The most distinctive feature of this site is a tryptophan in an exposed loop, followed at once by a proline, a second tryptophan and an aspartate. It offers a binder a flat aromatic surface with a negative charge close by. The loop belongs to xanthine dehydrogenase from Methylosinus, an enzyme of the family that oxidizes xanthine to uric acid; the chain used here may be only one of its domains.

Target sequence: MNKELCVLVCGVGERASAVARRLIGEGYATVLHQERPPRSLRRRMCYADAWFDGVAALGGVEARRADRPTEFLCGMQTRQFLPLLLRPFDEVVERWPWDVIVSAPDHDERPPRALADLAELTIGVGSGFVAGSDCDLVVATDGLDPGAVLRAGDAPPNPRGADRLALDYWDVIAAREGTFAARKTIGDRIDAEEILGFLGEEPVRAPVAGRLSGLARPEQTALPGAPIAEIATSDRAPVAGVANRNKLIARGVSFAVEMEAGGWTPVSIGSR

Starting binder: DDDAYLAFLQLYLERLSRRVRRRIKHNSKRKKKYDKFAEKVLKKVRKLIEKTGRPLTPEGFLFIWAEVLFDDDDDD

Here is the predicted structure of the unmutated complex.
Amino acid sequence: MNKELCVLVCGVGERASAVARRLIGEGYATVLHQERPPRSLRRRMCYADAWFDGVAALGGVEARRADRPTEFLCGMQTRQFLPLLLRPFDEVVERWPWDVIVSAPDHDERPPRALADLAELTIGVGSGFVAGSDCDLVVATDGLDPGAVLRAGDAPPNPRGADRLALDYWDVIAAREGTFAARKTIGDRIDAEEILGFLGEEPVRAPVAGRLSGLARPEQTALPGAPIAEIATSDRAPVAGVANRNKLIARGVSFAVEMEAGGWTPVSIGSR
Amino acid sequence: DDDAYLAFLQLYLERLSRRVRRRIKHNSKRKKKYDKFAEKVLKKVRKLIEKTGRPLTPEGFLFIWAEVLFDDDDDD
């Protein structure tokens, strides 16, 4: 069922991608926004590759970079794909009458700007937002209740029961500045000490065995201490698709939108 | 020009939602930016009507709106 609300989702990482994918699947006219090149490593678990390559798929739903008005409108009107806008945030927000804005940065992304009053409903995803100050509502990402909807004055959820899947991944860290030239693909099985690629002329070896879950894009220079790859070390750790925790977060956002925006009806255009 | 054009303008204002419009009303800097955006849209609408001699459809209005979103011309 097509819904008449238009939603801007800021980010192309795992959280934002899960949110946008769920909302378009529920019939909302949903658009992704990412102004700066994303640094996401888990590129089979989000839409970040669309920023660079113009298209990416997640669970059978595509995001497509919209460089022209027709591409943007096609996605909005058909709900067959998520248009991705790369334009400055201030322009996007000022030049289109969004009903809902959701900002869903991943852990290591810079916090978005204050969202208050930029749309009828503004939602911040994660602990970087204060409900009633930065935005109308916050959707929790941490603790036992990912997806919990917080209003101004609500206590943050109990941090116990943190994401245990985080312990099933191992970061591969750049020892030096350079561009990482990967010799493997996300999803590959990796033995300990296997060469993952090269940072300049220096081989980068897997510290542990597992499945390759993340790789840095070659367009981005790694700094010393920055993660350039990630290895899933258990069979239960996903390397593709939407992680279960992010499905719960996306459900929380969907609930917040339904709860607060219900009853909006577009004015019919046309003669009677 | 005619009733169809006025209906598009009303839809534009209503798409800004009542709550957002109230918030914009109380922030004079943001209202000024929206007024400037609206003027750009109306300027393009007028040019197209002059060129074609016909009023816009809702689809045509949305296309012009999207064009202003993608406008690289910063003539502020």
């Amino acid at each position: 069922m097509n819904k008449e609300l238009c939603v801007l989702v800021c980010g192309v990482g795992e959280r934002a991608s899960a949110v946008a994918r769920r909302l378009i699947g529920e019939g909302y006219a949903t658009v992704l926004h990412q102004e700066r090149p994303p640094r996401s490593l888990r590129r089979r678990m989000c839409y970040a590759d669309a920023w660079f390559d113009g298209v990416a798929a997640l669970g059978g739903v595509e995001a497509r970079r919209a460089d022209r008005p027709t591409e943007f409108l096609c996605g909005m009107q058909t709900r067959q794909f998520l248009p991705l806008l790369l334009r400055p945030f201030d322009e996007v927000v000022e030049r289109w009458p969004w009903d809902v804005i959701v900002s869903a940065p991943d852990h290591d992304e810079r916090p978005p700007r204050a969202l208050a009053d930029l749309a009828e409903l503004t939602i911040g995803v994660g602990s970087g937002f204060v409900a009633g100050s930065d935005c109308d509502l916050v959707v929790a990402t941490d603790g036992l209740d990912p997806g919990a909807v917080l209003r101004a004055g609500d206590a943050p959820p109990n941090p116990r029961g943190a994401d245990r899947l985080a312990l099933d991944y191992w970061d591969v860290i750049a020892a030096r500045e350079g561009t990482f030239a990967a010799r493997k693909t996300i999803g590959d099985r990796i033995d300990a000490e296997e060469i993952l690629g090269f940072l300049g002329e220096e081989p980068v070896r897997a510290p542990v065995a597992g499945r390759l879950s993340g790789l840095a894009r070659p367009e981005q220079t790694a700094l010393p201490g920055a993660p350039i790859a990630e290895i899933a070390t258990s069979d239960r750790a996903p390397v593709a698709g939407v992680a279960n925790r992010n499905k719960l977060i996306a459900r929380g956002v969907s609930f917040a939108v339904e709860m607060e925006a219900g009853g909006w009806t577009p004015v019919s255009i046309g003669s009677r | 020009d005619d009733d169809a054009y006025l209906a598009f303008l009303q839809l534009y204002l209503e798409r800004l939602s009542r709550r957002v419009r109230r918030r914009i009303k109380h922030n004079s800097k943001r209202k000024k930016k929206y007024d400037k955006f609206a003027e750009k849209v109306l300027k393009k609408v007028r040019k197209l009507i002059e060129k074609t001699g016909r009023p816009l459809t809702p689809e045509g209005f949305l296309f012009i709106w999207a064009e202003v979103l993608f406008d690289d011309d910063d003539d502020d």

The tryptophan is W96, within W96-P97-W98-D99. Around it lie a greasy patch (P69, F72, L73), the acids D90, E94, D117 and E120, and the basic R87 and R95. The binder is a 76-residue minibinder of three helices. At the start, its F8, L16, L62 and W65 covered parts of the loop and nearby I269, while L69 and F70 at the end of helix 3 reached F72 and R87.

The structures and the binding outcomes below were all computed, not measured, so each is a prediction, and whether any of these designs really binds is unknown.

## Mutant 1: F37->G + D71->Q

The F37->G + D71->Q mutant was built from the starting design. Toward the target, it was predicted to be neither stronger nor weaker, so the start remained the running best. In helix 2, F37 had rested against the target's R95, and G37 lost that contact. In the loop after helix 3, Q71 kept the backbone hydrogen bonds that D71 had made to R87 and R95. The mutant's D73 also formed a salt bridge with R95, which may have made up for the missing ring.

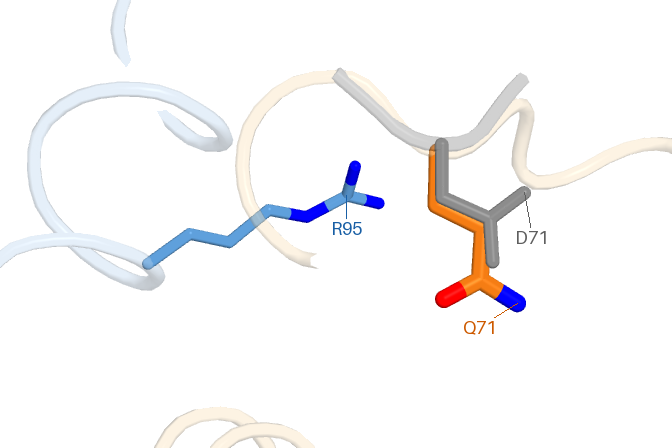
Close-up of D71->Q near the target's R95, with the old side chain in gray, the new one in orange and the target in blue. Here and below, any dashes link polar atoms that lie close in one sampled model; the text goes by what most predictions agree on, which may be fewer bonds.

## Mutant 2: Y12->W + R15->K

The complex formed by the target and the binder bearing Y12->W + R15->K was predicted to be tighter than with the running best. Both mutations were carried forward. They sit in helix 1, where Y12 had no lasting contact and R15 only grazed the target's P266. W12 lay against W96 and P97, and K15 formed a salt bridge with D99. A likely reason is that the broad indole suited the flat surface of W96 and P97, though the two mutations were not tested apart.

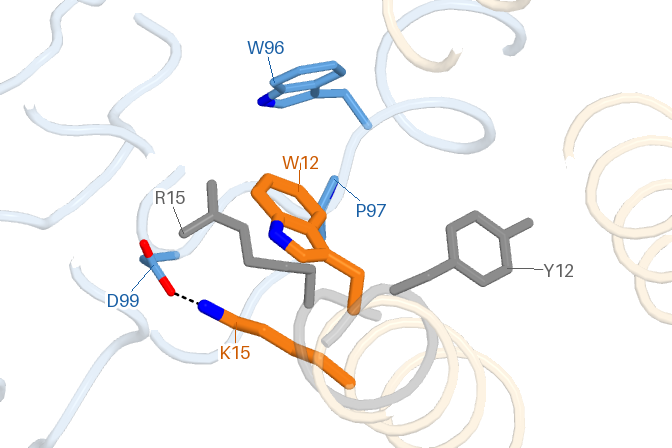
Close-up of Y12->W and R15->K beside the target's W96, P97 and D99, with the old binder laid onto the new pose.

## Mutant 3: L69->D + D71->E

Versus the running best, L69->D + D71->E was predicted to bind far worse, and neither mutation was kept. Near the end of helix 3, L69 had nestled against the target's F72 and R95, while the backbone of D71 bonded to R87 and R95. The model gave no trustworthy placement for the mutant, so its new contacts can't be read. One plausible cause is that D69 put a charge where a greasy side chain had met F72.

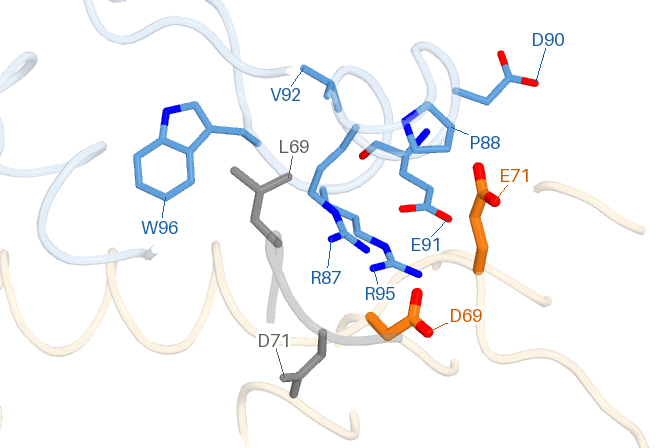
Close-up of L69->D and D71->E near the target's R87, R95 and W96, with the mutant laid onto the earlier design's pose.

## Mutant 4: R23->Y + K33->R + L69->F

The binder bearing R23->Y + K33->R + L69->F was predicted to engage the target more tightly than the running best did, and all three mutations were carried forward. In helix 1, R23 had touched only L118; Y23 also reached V93 and E94. In helix 2, K33 had scarcely met E94, whereas R33 formed salt bridges with D90 and E94. In helix 3, F69 kept F72 and R95 and added L85, V92 and W96. The larger aromatic side chain at 69 probably helped by covering more of the target, but the credit can't be divided among the three.

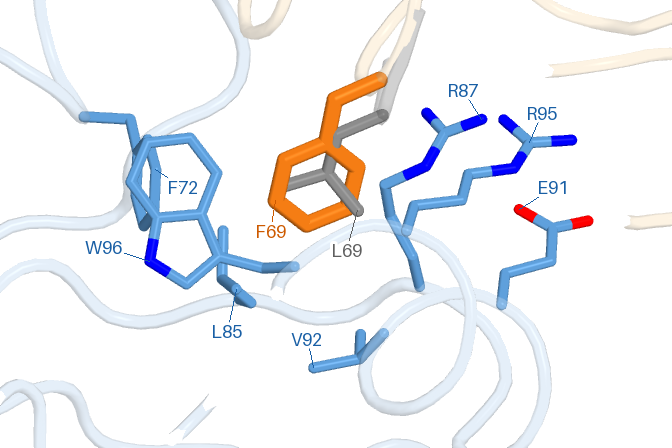
Close-up of L69->F among the target's F72, L85, V92, R95 and W96.

## Mutant 5: K15->E + Y34->F + A66->Q + E67->Y

The K15->E + Y34->F + A66->Q + E67->Y mutant was built from the running best. Toward the target, it was predicted to be far weaker, and it was set aside. K15 had been paired with the target's D99, and A66 in helix 3 had sat snugly on P69 and L73. Y34 and E67 had made only marginal contact, with E94 and P69. Again the model offered no reliable pose. E15 would place a negative charge near D99, a likely source of repulsion, but the other three changes can't be cleared.

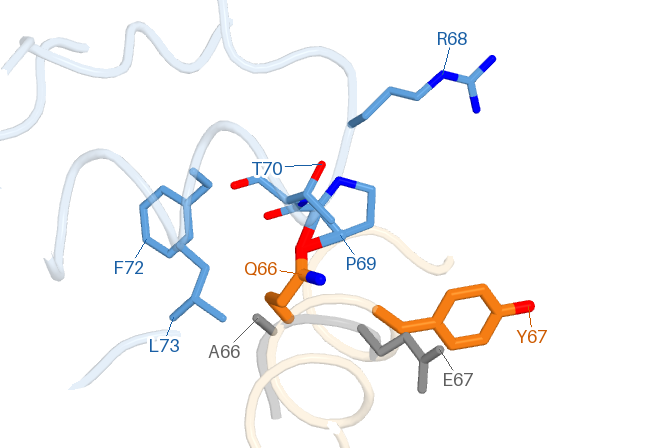
Close-up of A66->Q and E67->Y by the target's P69, T70 and L73.

## Mutant 6: R22->K + A66->M + D72->T

The complex formed by the target and the binder bearing R22->K + A66->M + D72->T was predicted to be no different from that of the running best, which stayed in place. In helix 1, K22 kept R22's salt bridge with the target's E120 but lost its contact with D117. M66 held P69 and L73 and reached F72 and W96 as well. T72 gave up D72's salt bridge with R87 and touched P69 instead. Meanwhile the binder's L62 left I269 and its W65 left W96, losses that may have cancelled what the longer M66 gained.

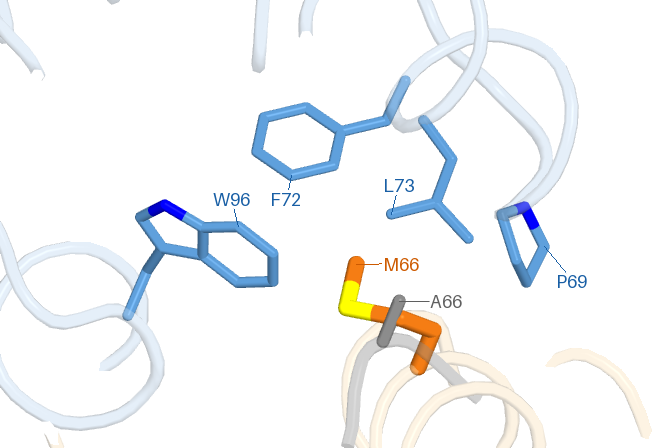
Close-up of A66->M with the target's P69, F72, L73 and W96.

## Mutant 7: R22->H + R33->M + Y34->K + D71->S

Versus the running best, R22->H + R33->M + Y34->K + D71->S was predicted to bind far worse, so none of the four was kept. H22 still touched the target's D117 but lost the salt bridge with E120. M33 lost the salt bridges with D90 and E94 and only brushed E94. K34 made no lasting contact, and S71 kept its backbone hydrogen bond to R95. The loss of positive charge opposite several acids is a reasonable explanation, though the share of each mutation is unknown.

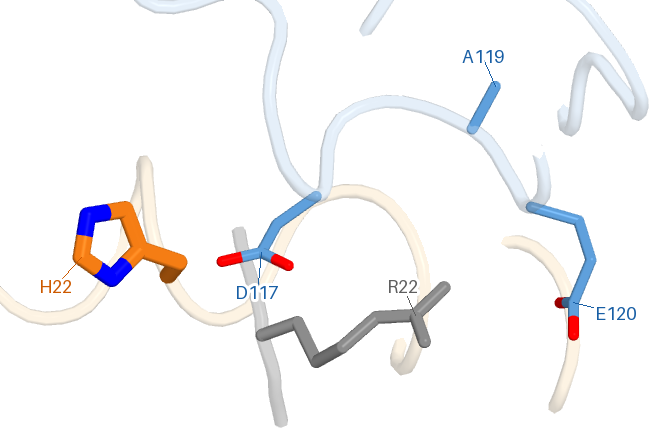
Close-up of R22->H near the target's D117, A119 and E120.

## Mutant 8: D72->P

The binder bearing D72->P was predicted to engage the target as tightly as the running best did, and the running best was unchanged. D72, in the loop after helix 3, had formed a salt bridge with the target's R87; P72 merely grazed that residue. The backbone hydrogen bond from F69 to R95 went too, while F70 gained contact with A66. Since this mutation stood alone, the salt bridge at 72 was probably worth little.

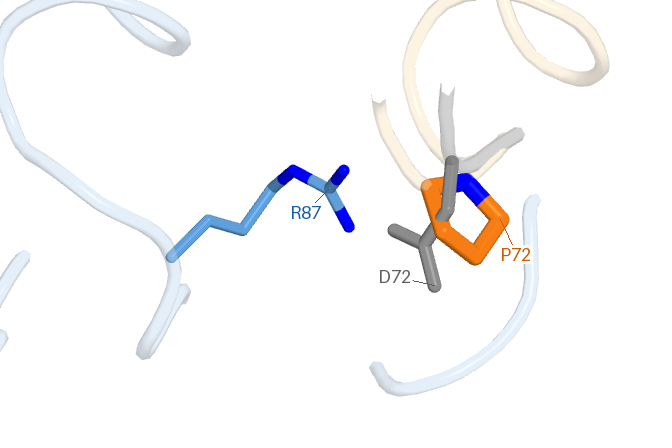
Close-up of D72->P beside the target's R87.

## Mutant 9: E59->Q

The E59->Q mutant was built from the running best. Toward the target, it was predicted to be the stronger binder, and the mutation was carried forward. E59, in helix 3, had no steady contact; Q59 formed a hydrogen bond with the target's Q77. The binder's F63 also regained T70, while Y23 lost V93. As the only change, E59->Q earns the predicted gain, and the new polar contact with Q77 is its likeliest source.

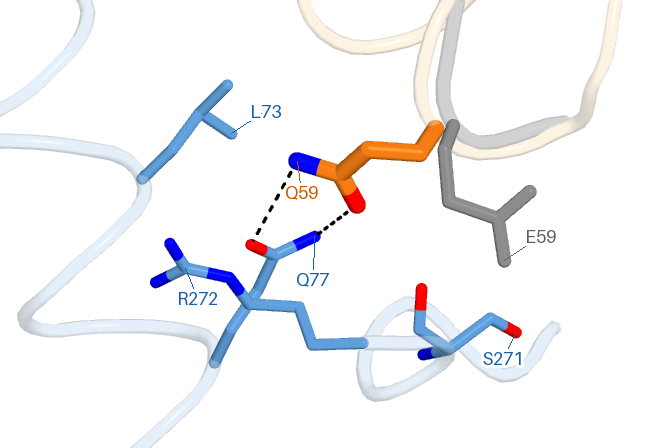
Close-up of E59->Q near the target's L73, Q77 and R272.

## Mutant 10: R22->H

The complex formed by the target and the binder bearing R22->H was predicted to be looser than with the running best, so R22 stayed. Here the mutation from mutant 7 was alone. R22 had formed a salt bridge with the target's E120, and H22 had no steady contact. Nearby, K15 and R19 lost side-chain hydrogen bonds to the backbone of P97 and L118. Histidine is mostly uncharged at neutral pH, which probably made it a poor partner for the acids here.

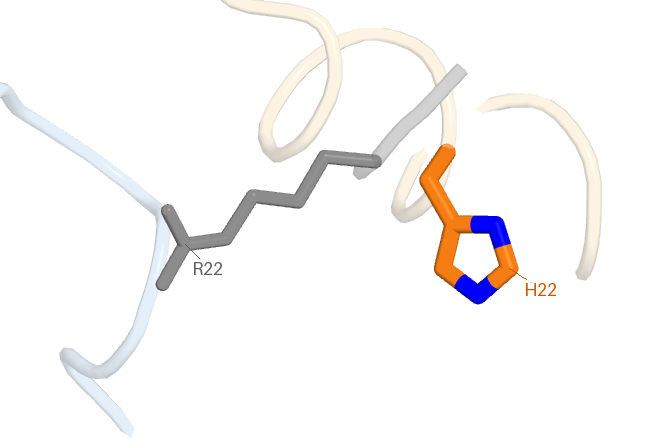
Close-up of R22->H, with the old binder laid onto the new pose and no target residue close enough to be drawn.

## Mutant 11: L16->Y + R19->Q + V20->K + R46->E

Versus the running best, L16->Y + R19->Q + V20->K + R46->E was predicted to bind better, and all four mutations were carried forward. Three lie in helix 1. L16 had touched only the target's P97; Y16 added W96 and a hydrogen bond to the backbone of E94. Q19 kept P97 and bonded to D99 and the backbone of W98. K20, where V20 had touched nothing, bonded to the backbone of V93 and W96 and met E94. E46, in helix 2, made no contact, like R46 before it. The new polar side chains probably helped by bonding along the loop, but their shares are unresolved.

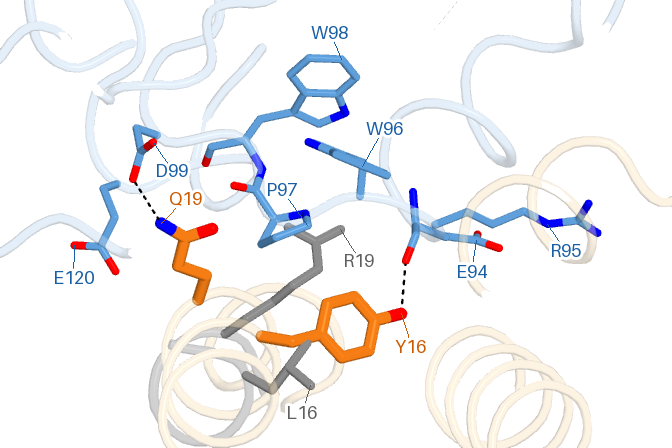
Close-up of L16->Y and R19->Q along the target's E94, W96, P97, W98 and D99.

## Mutant 12: L6->K + I49->E

The binder bearing L6->K + I49->E was predicted to engage the target as tightly as the running best did, and neither mutation was adopted. Position 6 in helix 1 and position 49 in helix 2 had no steady contact before or after. F70 lost its backbone hydrogen bond to the target's R87, with no visible cost. Changes this far from the interface would be expected to matter little.

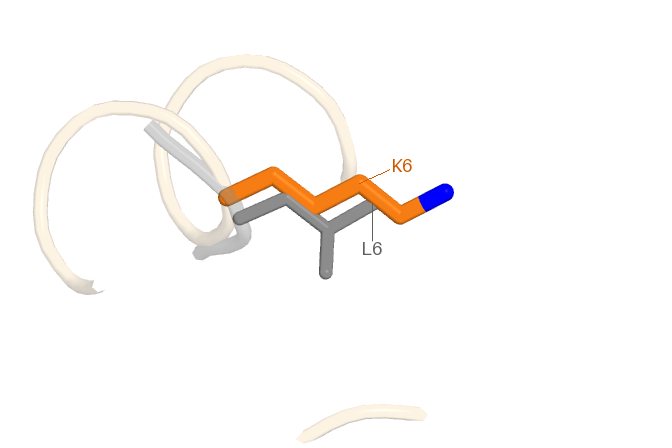
Close-up of L6->K, with no target residue close enough to be drawn.

## Mutant 13: K15->R + Y23->I + D71->N

The K15->R + Y23->I + D71->N mutant was built from the running best. Toward the target, it was predicted to be the weaker binder, and it was dropped. R15 kept all of K15's contacts: P97, V267 and the salt bridge with D99. I23 held on to L118 but lost V93, E94 and the hydrogen bond to E94. N71 lost the backbone hydrogen bonds to R87 and R95. Isoleucine has no hydroxyl to bond with E94, which may explain part of the drop; N71 may explain some too.

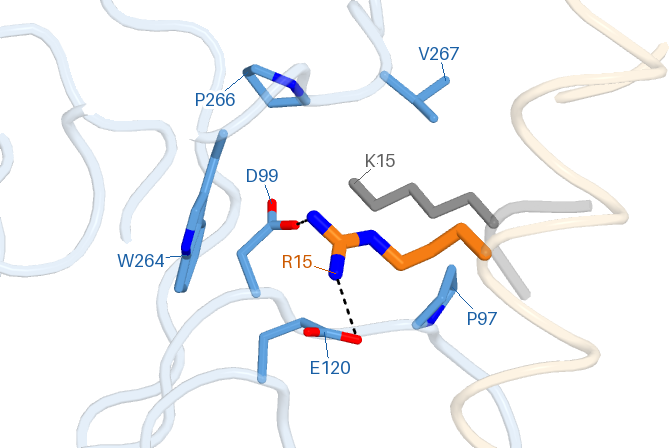
Close-up of K15->R near the target's P97, D99 and V267.

## Mutant 14: R30->Q + W65->L + F69->G

The complex formed by the target and the binder bearing R30->Q + W65->L + F69->G was predicted to be far looser than with the running best, which therefore stood. In helix 2, R30 had no steady contact, and Q30 only skimmed D90 and E94. L65 still lay on W96 but lost W65's hydrogen bond to the backbone of R95. G69 kept backbone hydrogen bonds to R87 and R95, yet lost contact with L85, V92 and W96. Glycine has no side chain to fill that space, a probable major cause, though W65->L may share the blame.

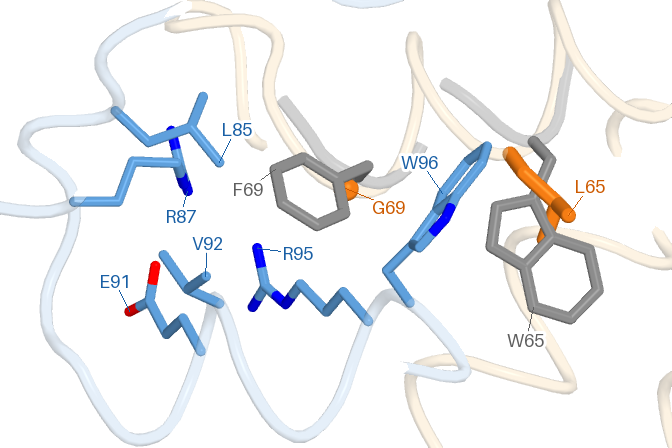
Close-up of W65->L and F69->G near the target's L85, V92, R95 and W96.

## The final design

The best design overall was mutant 11, which carries Y12->W, R15->K, L16->Y, R19->Q, V20->K, R23->Y, K33->R, R46->E, E59->Q and L69->F. It was predicted to bind far better than the start, with a confidently modeled interface.

Final binder: DDDAYLAFLQLWLEKYSRQKRRYIKHNSKRKKRYDKFAEKVLKKVEKLIEKTGRPLTPQGFLFIWAEVFFDDDDDD

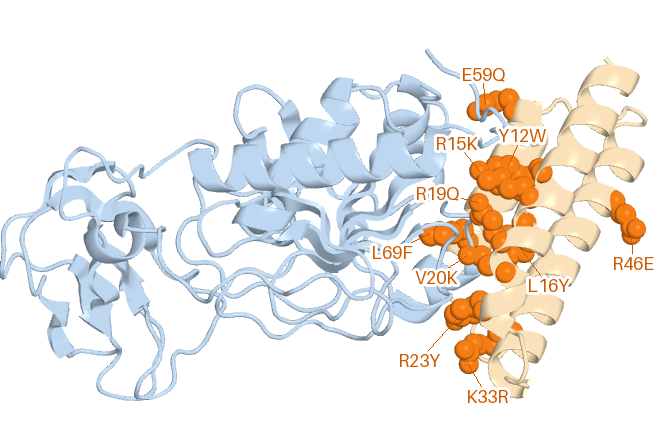
The whole final complex, with the target in pale blue, the binder in pale orange and the side chains that differ from the start as orange spheres.

## What this target wants from a binder

The predictions favor an aromatic face on helix 1 against the target's W96 and P97, with W12 and Y16 supplying it. Beside it, they favor polar or positive side chains: K15 for D99, Q19 and K20 along the loop, and R22 for D117 and E120. Lysine at 22 appeared in a mutant that held even, while histidine alone cost binding. Y23 suits the stretch from V93 to L118, and R33 suits E94; their replacements lost ground only in company, so those lessons are less certain.

On helix 3, position 69 calls for a large, greasy side chain, ideally phenylalanine. Aspartate and glycine there both featured in large predicted losses, though never alone. W65 looks worth keeping, and Q59 has the clearest individual support. Position 71 seems to work mainly through its backbone, and glutamine was tolerated there. The salt bridge from D72 to R87 appears dispensable.

Above all, the predictions advise against placing negative charge opposite the target's acids, stripping positive charge from helices 1 and 2 where they face those acids, or hollowing out the contact at 69.